The target is the protein translation factor SUI1 homolog from Methanopyrus kandleri.

Target sequence: MQEDDICPVCGLPKELCVCEEVSKETVEKIKIYTEQVRPGKVVTIIEGLDDAGIDLQELASKLKRECACGGTAKEGKIILQGDHRNKVREFLIKKEGFSEDAIEVT

Starting minibinder: PSKLKIALSRLLAKGNVTQEEFQAKAKELVEEVIREGVSDDTIDRDLDEADADFDAYIDRKNS

In silico complex, binder last:
Amino acid sequence: MQEDDICPVCGLPKELCVCEEVSKETVEKIKIYTEQVRPGKVVTIIEGLDDAGIDLQELASKLKRECACGGTAKEGKIILQGDHRNKVREFLIKKEGFSEDAIEVT
Amino acid sequence: PSKLKIALSRLLAKGNVTQEEFQAKAKELVEEVIREGVSDDTIDRDLDEADADFDAYIDRKNS
Repeated sequence: MQEDDICPVCGLPKELCVCEEVSKETVEKIKIYTEQVRPGKVVTIIEGLDDAGIDLQELASKLKRECACGGTAKEGKIILQGDHRNKVREFLIKKEGFSEDAIEVT
Repeated sequence: PSKLKIALSRLLAKGNVTQEEFQAKAKELVEEVIREGVSDDTIDRDLDEADADFDAYIDRKNS
């Protein structure tokens, strides 16, 4: 049973793994949802990316071009103008390599 | 002003534009300017400026 405890990040047995300093054994879910900021205007919010080792400003720029919208990254979140939940999910899976299991769209 | 901003400003001038309609047009225009070789930095700037124009449009409609 101990031989099955291989760290998926470094490939070492977890008893020898030093990845504990960086992150816990579970990856937090990435949440994609919308909010209406005023009548006639919604935004898409992406949370949970701060533990992914990704440059949020660069990712935001890629998403803006992919979704053809304005947007920004701050405080561990990416905020895109408009409802782009599906496009963001697809982009994260296909272009950024996220697992479908790691993403929750509401 | 850029081709992207000019076309979107003309769309807003017609009125009765939803956020979805504005963004559908922006998507068409982004695809076109990419084919024309416009830099990523220019596209990013144009999109943020276009969003500000839409904000002003929405503020006018809500006042």

All structures and binding outcomes here are computed predictions, not measurements.

With the binder mutations Gln19 to Tyr, Leu47 to Met, Phe54 to Gln and Asp55 to Tyr in place, predicted binding is far worse than for the starting design, which remains the current lead. Originally, Gln19 hydrogen-bonds to the backbone of target Val42, Leu47 rests against target Ala68 and Cys69, and Asp55 forms a salt bridge with target Lys41. Disrupting these contacts may be costly, but the mutant cannot be placed reliably, and no single mutation can be blamed.

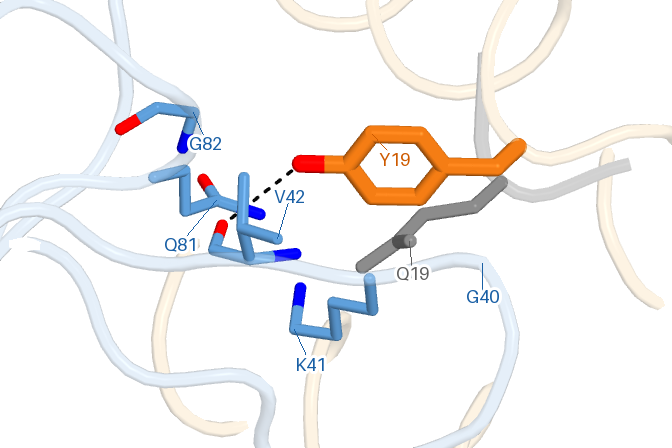
Gln19 to Tyr near target Lys41 and Val42, with the old binder overlaid on the new pose, the old side chain gray, the new one orange and target residues blue. Here and below, any dashes link polar atoms that lie close in one sampled model; only those that persist from model to model count as bonds in the text.

As long as Phe22 to Tyr, Glu36 to Asp, Asp44 to Val and Asp51 to Trp are included together, the binder is predicted to outbind the current lead. Position 44 trades a salt bridge with target Arg65 for packing against Ser61 and Lys64 on the same target helix. Position 51 gives up its bridge to target Lys41, while the new indole lies against target Cys69, Gly70 and Gln81 and hydrogen-bonds to the Ala68 backbone. Positions 22 and 36 make no lasting contact. The added packing plausibly helps, and all four mutations carry forward.

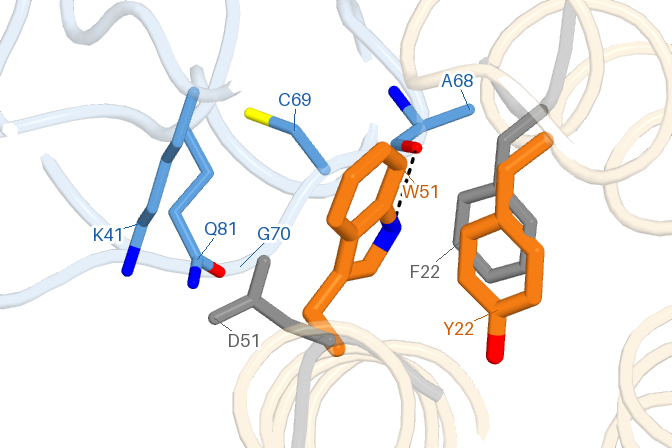
Asp51 to Trp and Phe22 to Tyr, with target Lys41, Ala68, Cys69, Gly70 and Gln81.

Consider Lys3 to Arg, Ser9 to Arg, Lys27 to His and Asp53 to Glu, which slightly improve predicted binding. Only position 27 meets the target. Its lysine sits near the like charge of target Lys87, whereas the largely neutral histidine hydrogen-bonds to that residue, suggesting relief of repulsion. This mutant becomes the current lead.

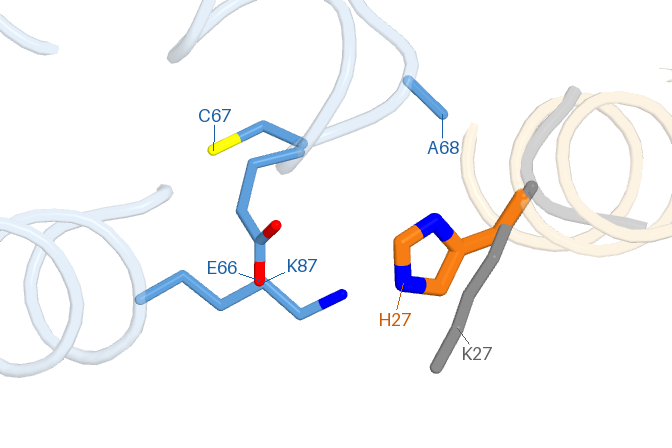
Lys27 to His, with target Cys67, Ala68 and Lys87.

As I read the prediction, combining Gln23 to Asn, Lys25 to Leu, His27 to Lys and Val44 to Asp is a non-event for binding. In the binder's second helix, the shorter Asn23 bonds to the backbone of target Cys67 and Ala68 but loses target His84. Binder Lys27 leans on that stretch instead of bonding to target Lys87, and Asp44 recovers its bridge to target Arg65. These exchanges may offset one another, and the lead stays.

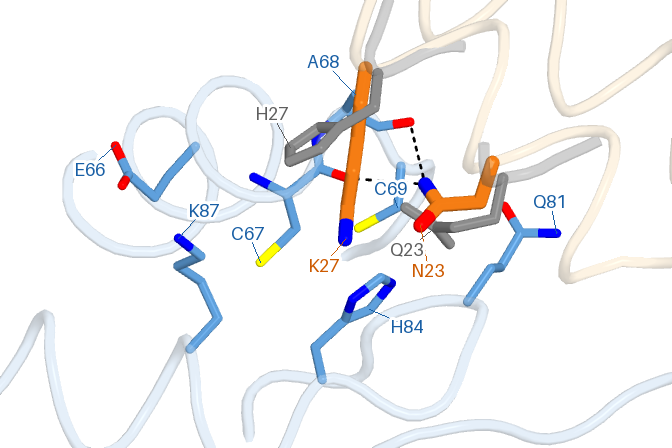
Gln23 to Asn and His27 to Lys, with target Cys67, Ala68, His84 and Lys87.

Basically, Ile34 to Lys with Trp51 to Asp moves predicted binding almost nowhere. Binder Lys34 only grazes target Arg65, where isoleucine packs. Binder Asp51 still touches target Gly70 and Gln81 but lacks the indole's hydrogen bond. Tryptophan thus seems less essential than its contacts suggest, although the lead retains it.

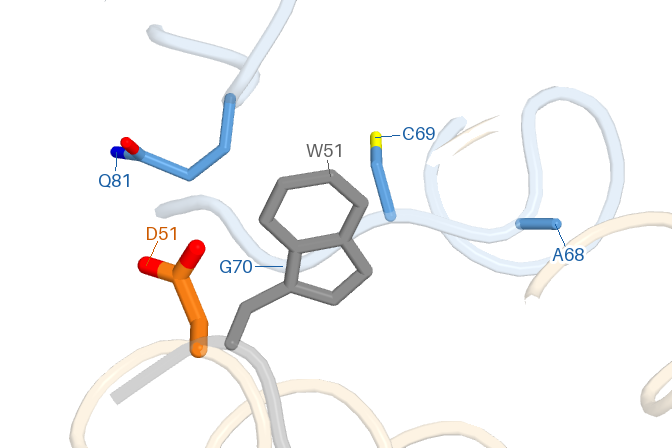
Trp51 to Asp, with target Ala68, Cys69, Gly70 and Gln81.

With Ala52 to Gly and Lys61 to Leu, the binder is expected to hold the target about as firmly as the current lead. Both lie in its third helix, and neither engages the target before or after. Glycine usually destabilizes helices, but no cost shows here. Neither mutation is kept.

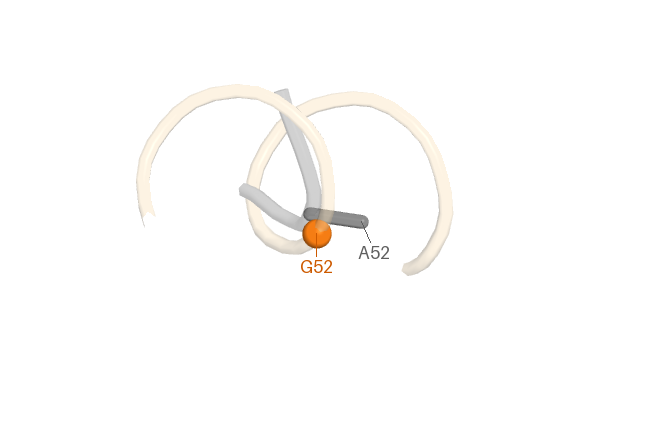
Ala52 to Gly, with no target residue close enough to draw.

With Ala13 to Glu and Ala24 to Arg in place, the target is predicted to be engaged about as well as by the current lead. The new charges, on the binder's first and second helices, find no steady target partner. Binder His27 gains a bond to the backbone of target Cys67 without evident benefit, and the lead stands.

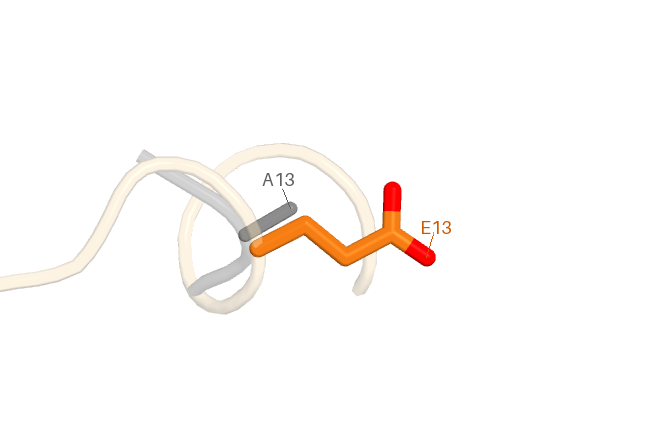
Ala13 to Glu, with no target residue in drawing range.

When Ala24 to Arg and Ala52 to Gly are included, the binder is expected to track the current lead closely. Both positions again stay clear of the target, consistent with their earlier tolerance of change. Neither mutation is adopted.

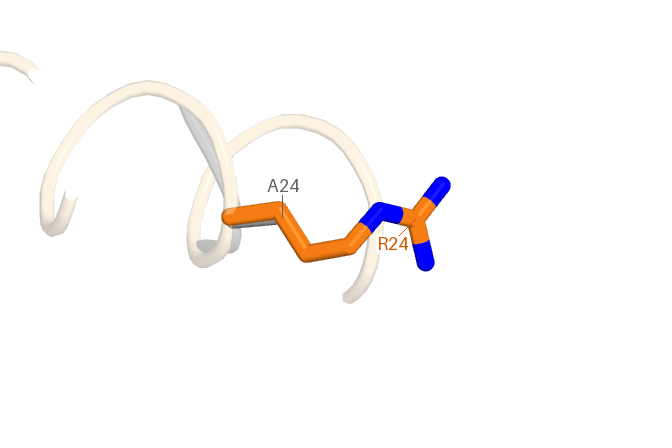
Ala24 to Arg, with no target residue near enough to show.

Consider Val44 to Asp with Ala52 to Gly, a pair that greatly worsens predicted binding. Binder Asp44 bridges to target Arg65 in place of valine's packing on target Ser61 and Lys64. Binder Gln23 loses its bond to target His84, and binder Ile34 and Asp48 lose packing on the target helix. Each mutation has been tolerated in other company, so the cost appears to depend on context, perhaps on losing packing while loosening the third helix. The pair is discarded.

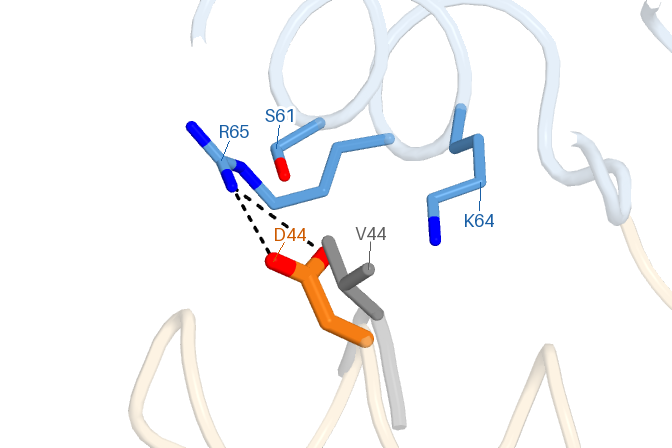
Val44 to Asp, with target Ser61, Lys64 and Arg65.

On my reading, the set Arg9 to Lys, Gln23 to Asn, His27 to Lys and Leu47 to Ile is a slight predicted loss for binding. The hydrogen bonds to target His84 and Lys87 disappear. Binder Ile47 adds contact with target Cys69, but binder Val44 and Asp48 stop packing against target Lys64. Since the same mutations at 23 and 27 appear in a neutral mutant, they may not explain the loss alone. The lead is unchanged.

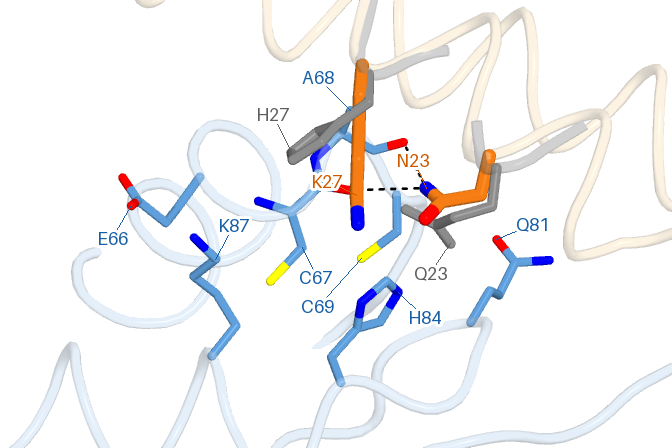
Gln23 to Asn and His27 to Lys, near target Cys67, Ala68, His84 and Lys87.

In short, Ile58 to Gln with Asn62 to Val pushes predicted binding downward. Position 58 only brushes the target around Arg38 either way. Binder Asn62, however, hydrogen-bonds to the backbone of Pro39 in a target loop, which a valine side chain cannot do. Bonds from binder Gln19 to target Val42 and from binder Gln23 to target His84 also vanish, suggesting that this helix end helps seat the binder. Both mutations are dropped.

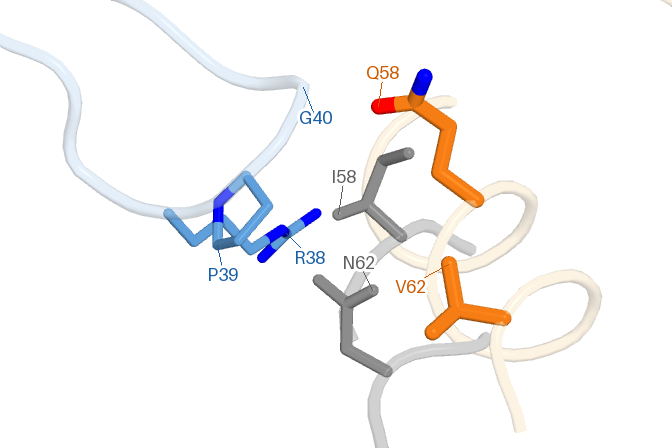
Ile58 to Gln and Asn62 to Val, with target Arg38, Pro39 and Gly40.

With Arg3 to Lys, Glu49 to Asp, Trp51 to Asp and Glu53 to Asp, the modelled binder holds on about as firmly as the current lead. Only position 51 contacts the target, and aspartate there restores the salt bridge to target Lys41, possibly compensating for the missing ring. The lead stays as it is.

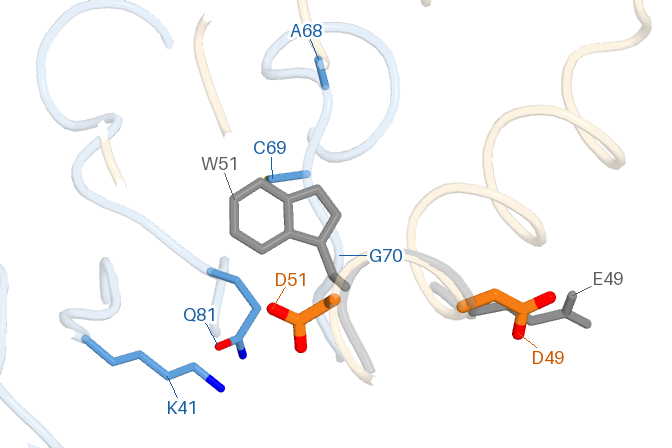
Trp51 to Asp and Glu49 to Asp, with target Lys41, Cys69, Gly70 and Gln81.

With Gln23 to Ser, Ile34 to Tyr, Leu47 to Met and Trp51 to Tyr in place, predicted engagement is worse than for the current lead. Positions 34, 47 and 51 keep their packing, although Tyr51 lacks the bond to target Ala68. Binder Ser23 seems too short to reproduce glutamine's bonds to target Cys67 and His84, a plausible but unisolated cause. The mutant is set aside.

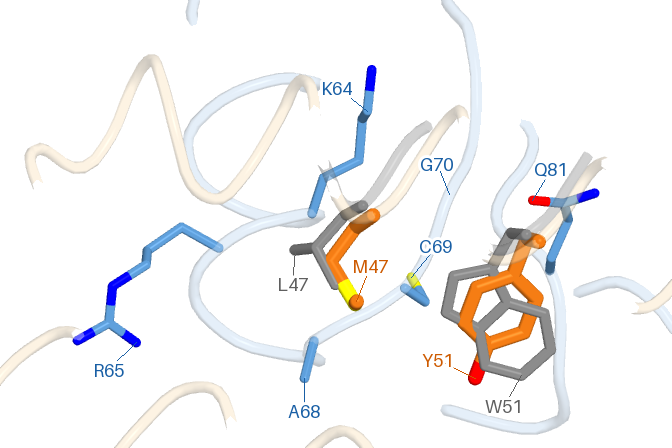
Trp51 to Tyr and Leu47 to Met, with target Ala68, Cys69, Gly70 and Gln81.

As long as it carries Ala26 to Leu, Val33 to Leu, Val44 to Asp and Leu47 to Ile, the binder is predicted to fall far below the current lead. In the lead, Ala26 and Leu47 adjoin target Ala68, and Val44 meets the target helix. Extra bulk might crowd this region, but no dependable bound structure emerges to show it. Nothing carries forward.

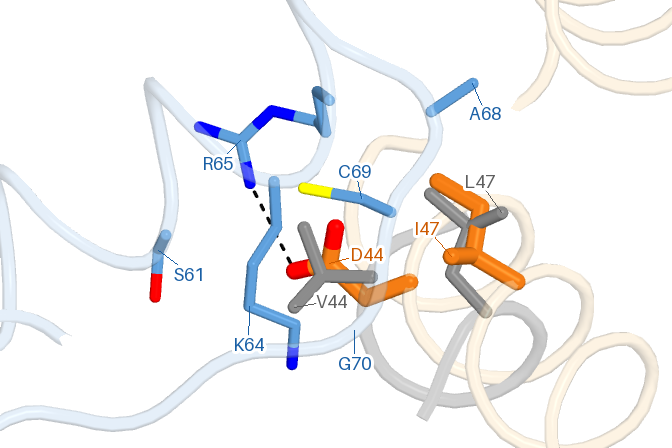
Leu47 to Ile and Val44 to Asp, with target Ser61, Lys64, Arg65 and Ala68.

Consider Ala13 to Glu with Lys61 to Leu, which together improve predicted binding. Neither position holds a steady target contact before or after, and each mutation has appeared in a neutral mutant. The contacts do not explain this gain. Both mutations are kept.

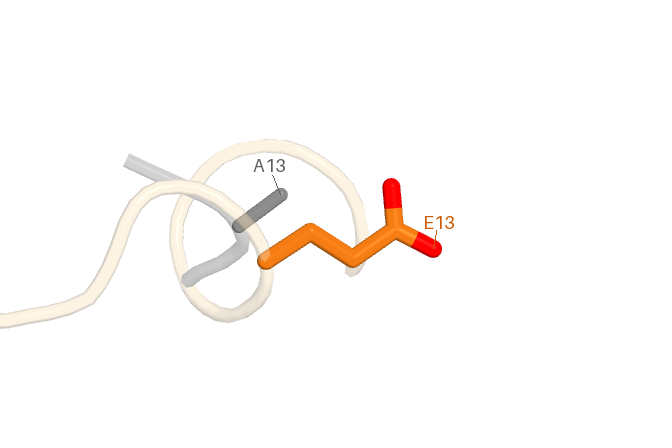
Ala13 to Glu, with no target residue close enough to appear.

This mutant is the best design overall, predicted to bind far better than the start: PSRLKIALRRLLEKGNVTQEEYQAKAHELVEEVIRDGVSDDTIVRDLDEAWAEFDAYIDRLNS

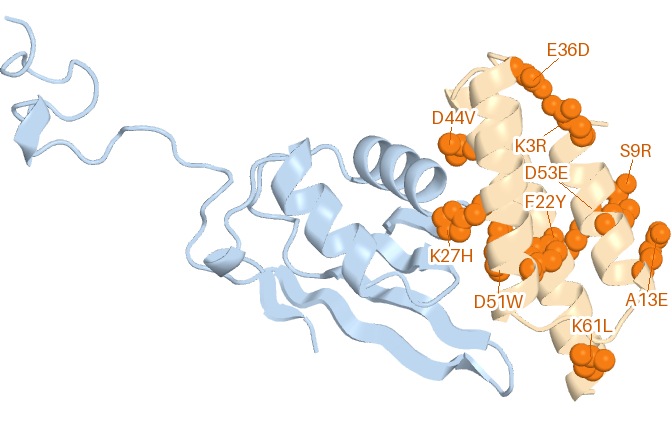
The final complex, with the target pale blue, the binder pale orange and side chains that differ from the start as orange spheres.

The predictions favor a binder that presents its second and third helices to this target. Acidic side chains at binder positions 40, 48, 55 and 59 pair with target Arg65, Lys64, Lys41 and Arg38, respectively. Aliphatic residues at 30, 34, 44 and 47 cover the target from Ser61 to Ala68, while position 51 accepts either tryptophan or aspartate. The amides of binder Gln19, Gln23 and Asn62 suit exposed target backbone, with Gln23 also reaching target His84, and histidine at 27 appears to suit target Lys87.

The predictions argue against replacing those amides with side chains that cannot make the same bonds, against pairing Asp44 with Gly52, and possibly against crowding target Ala68. Each caution is inferred from mutations made in groups.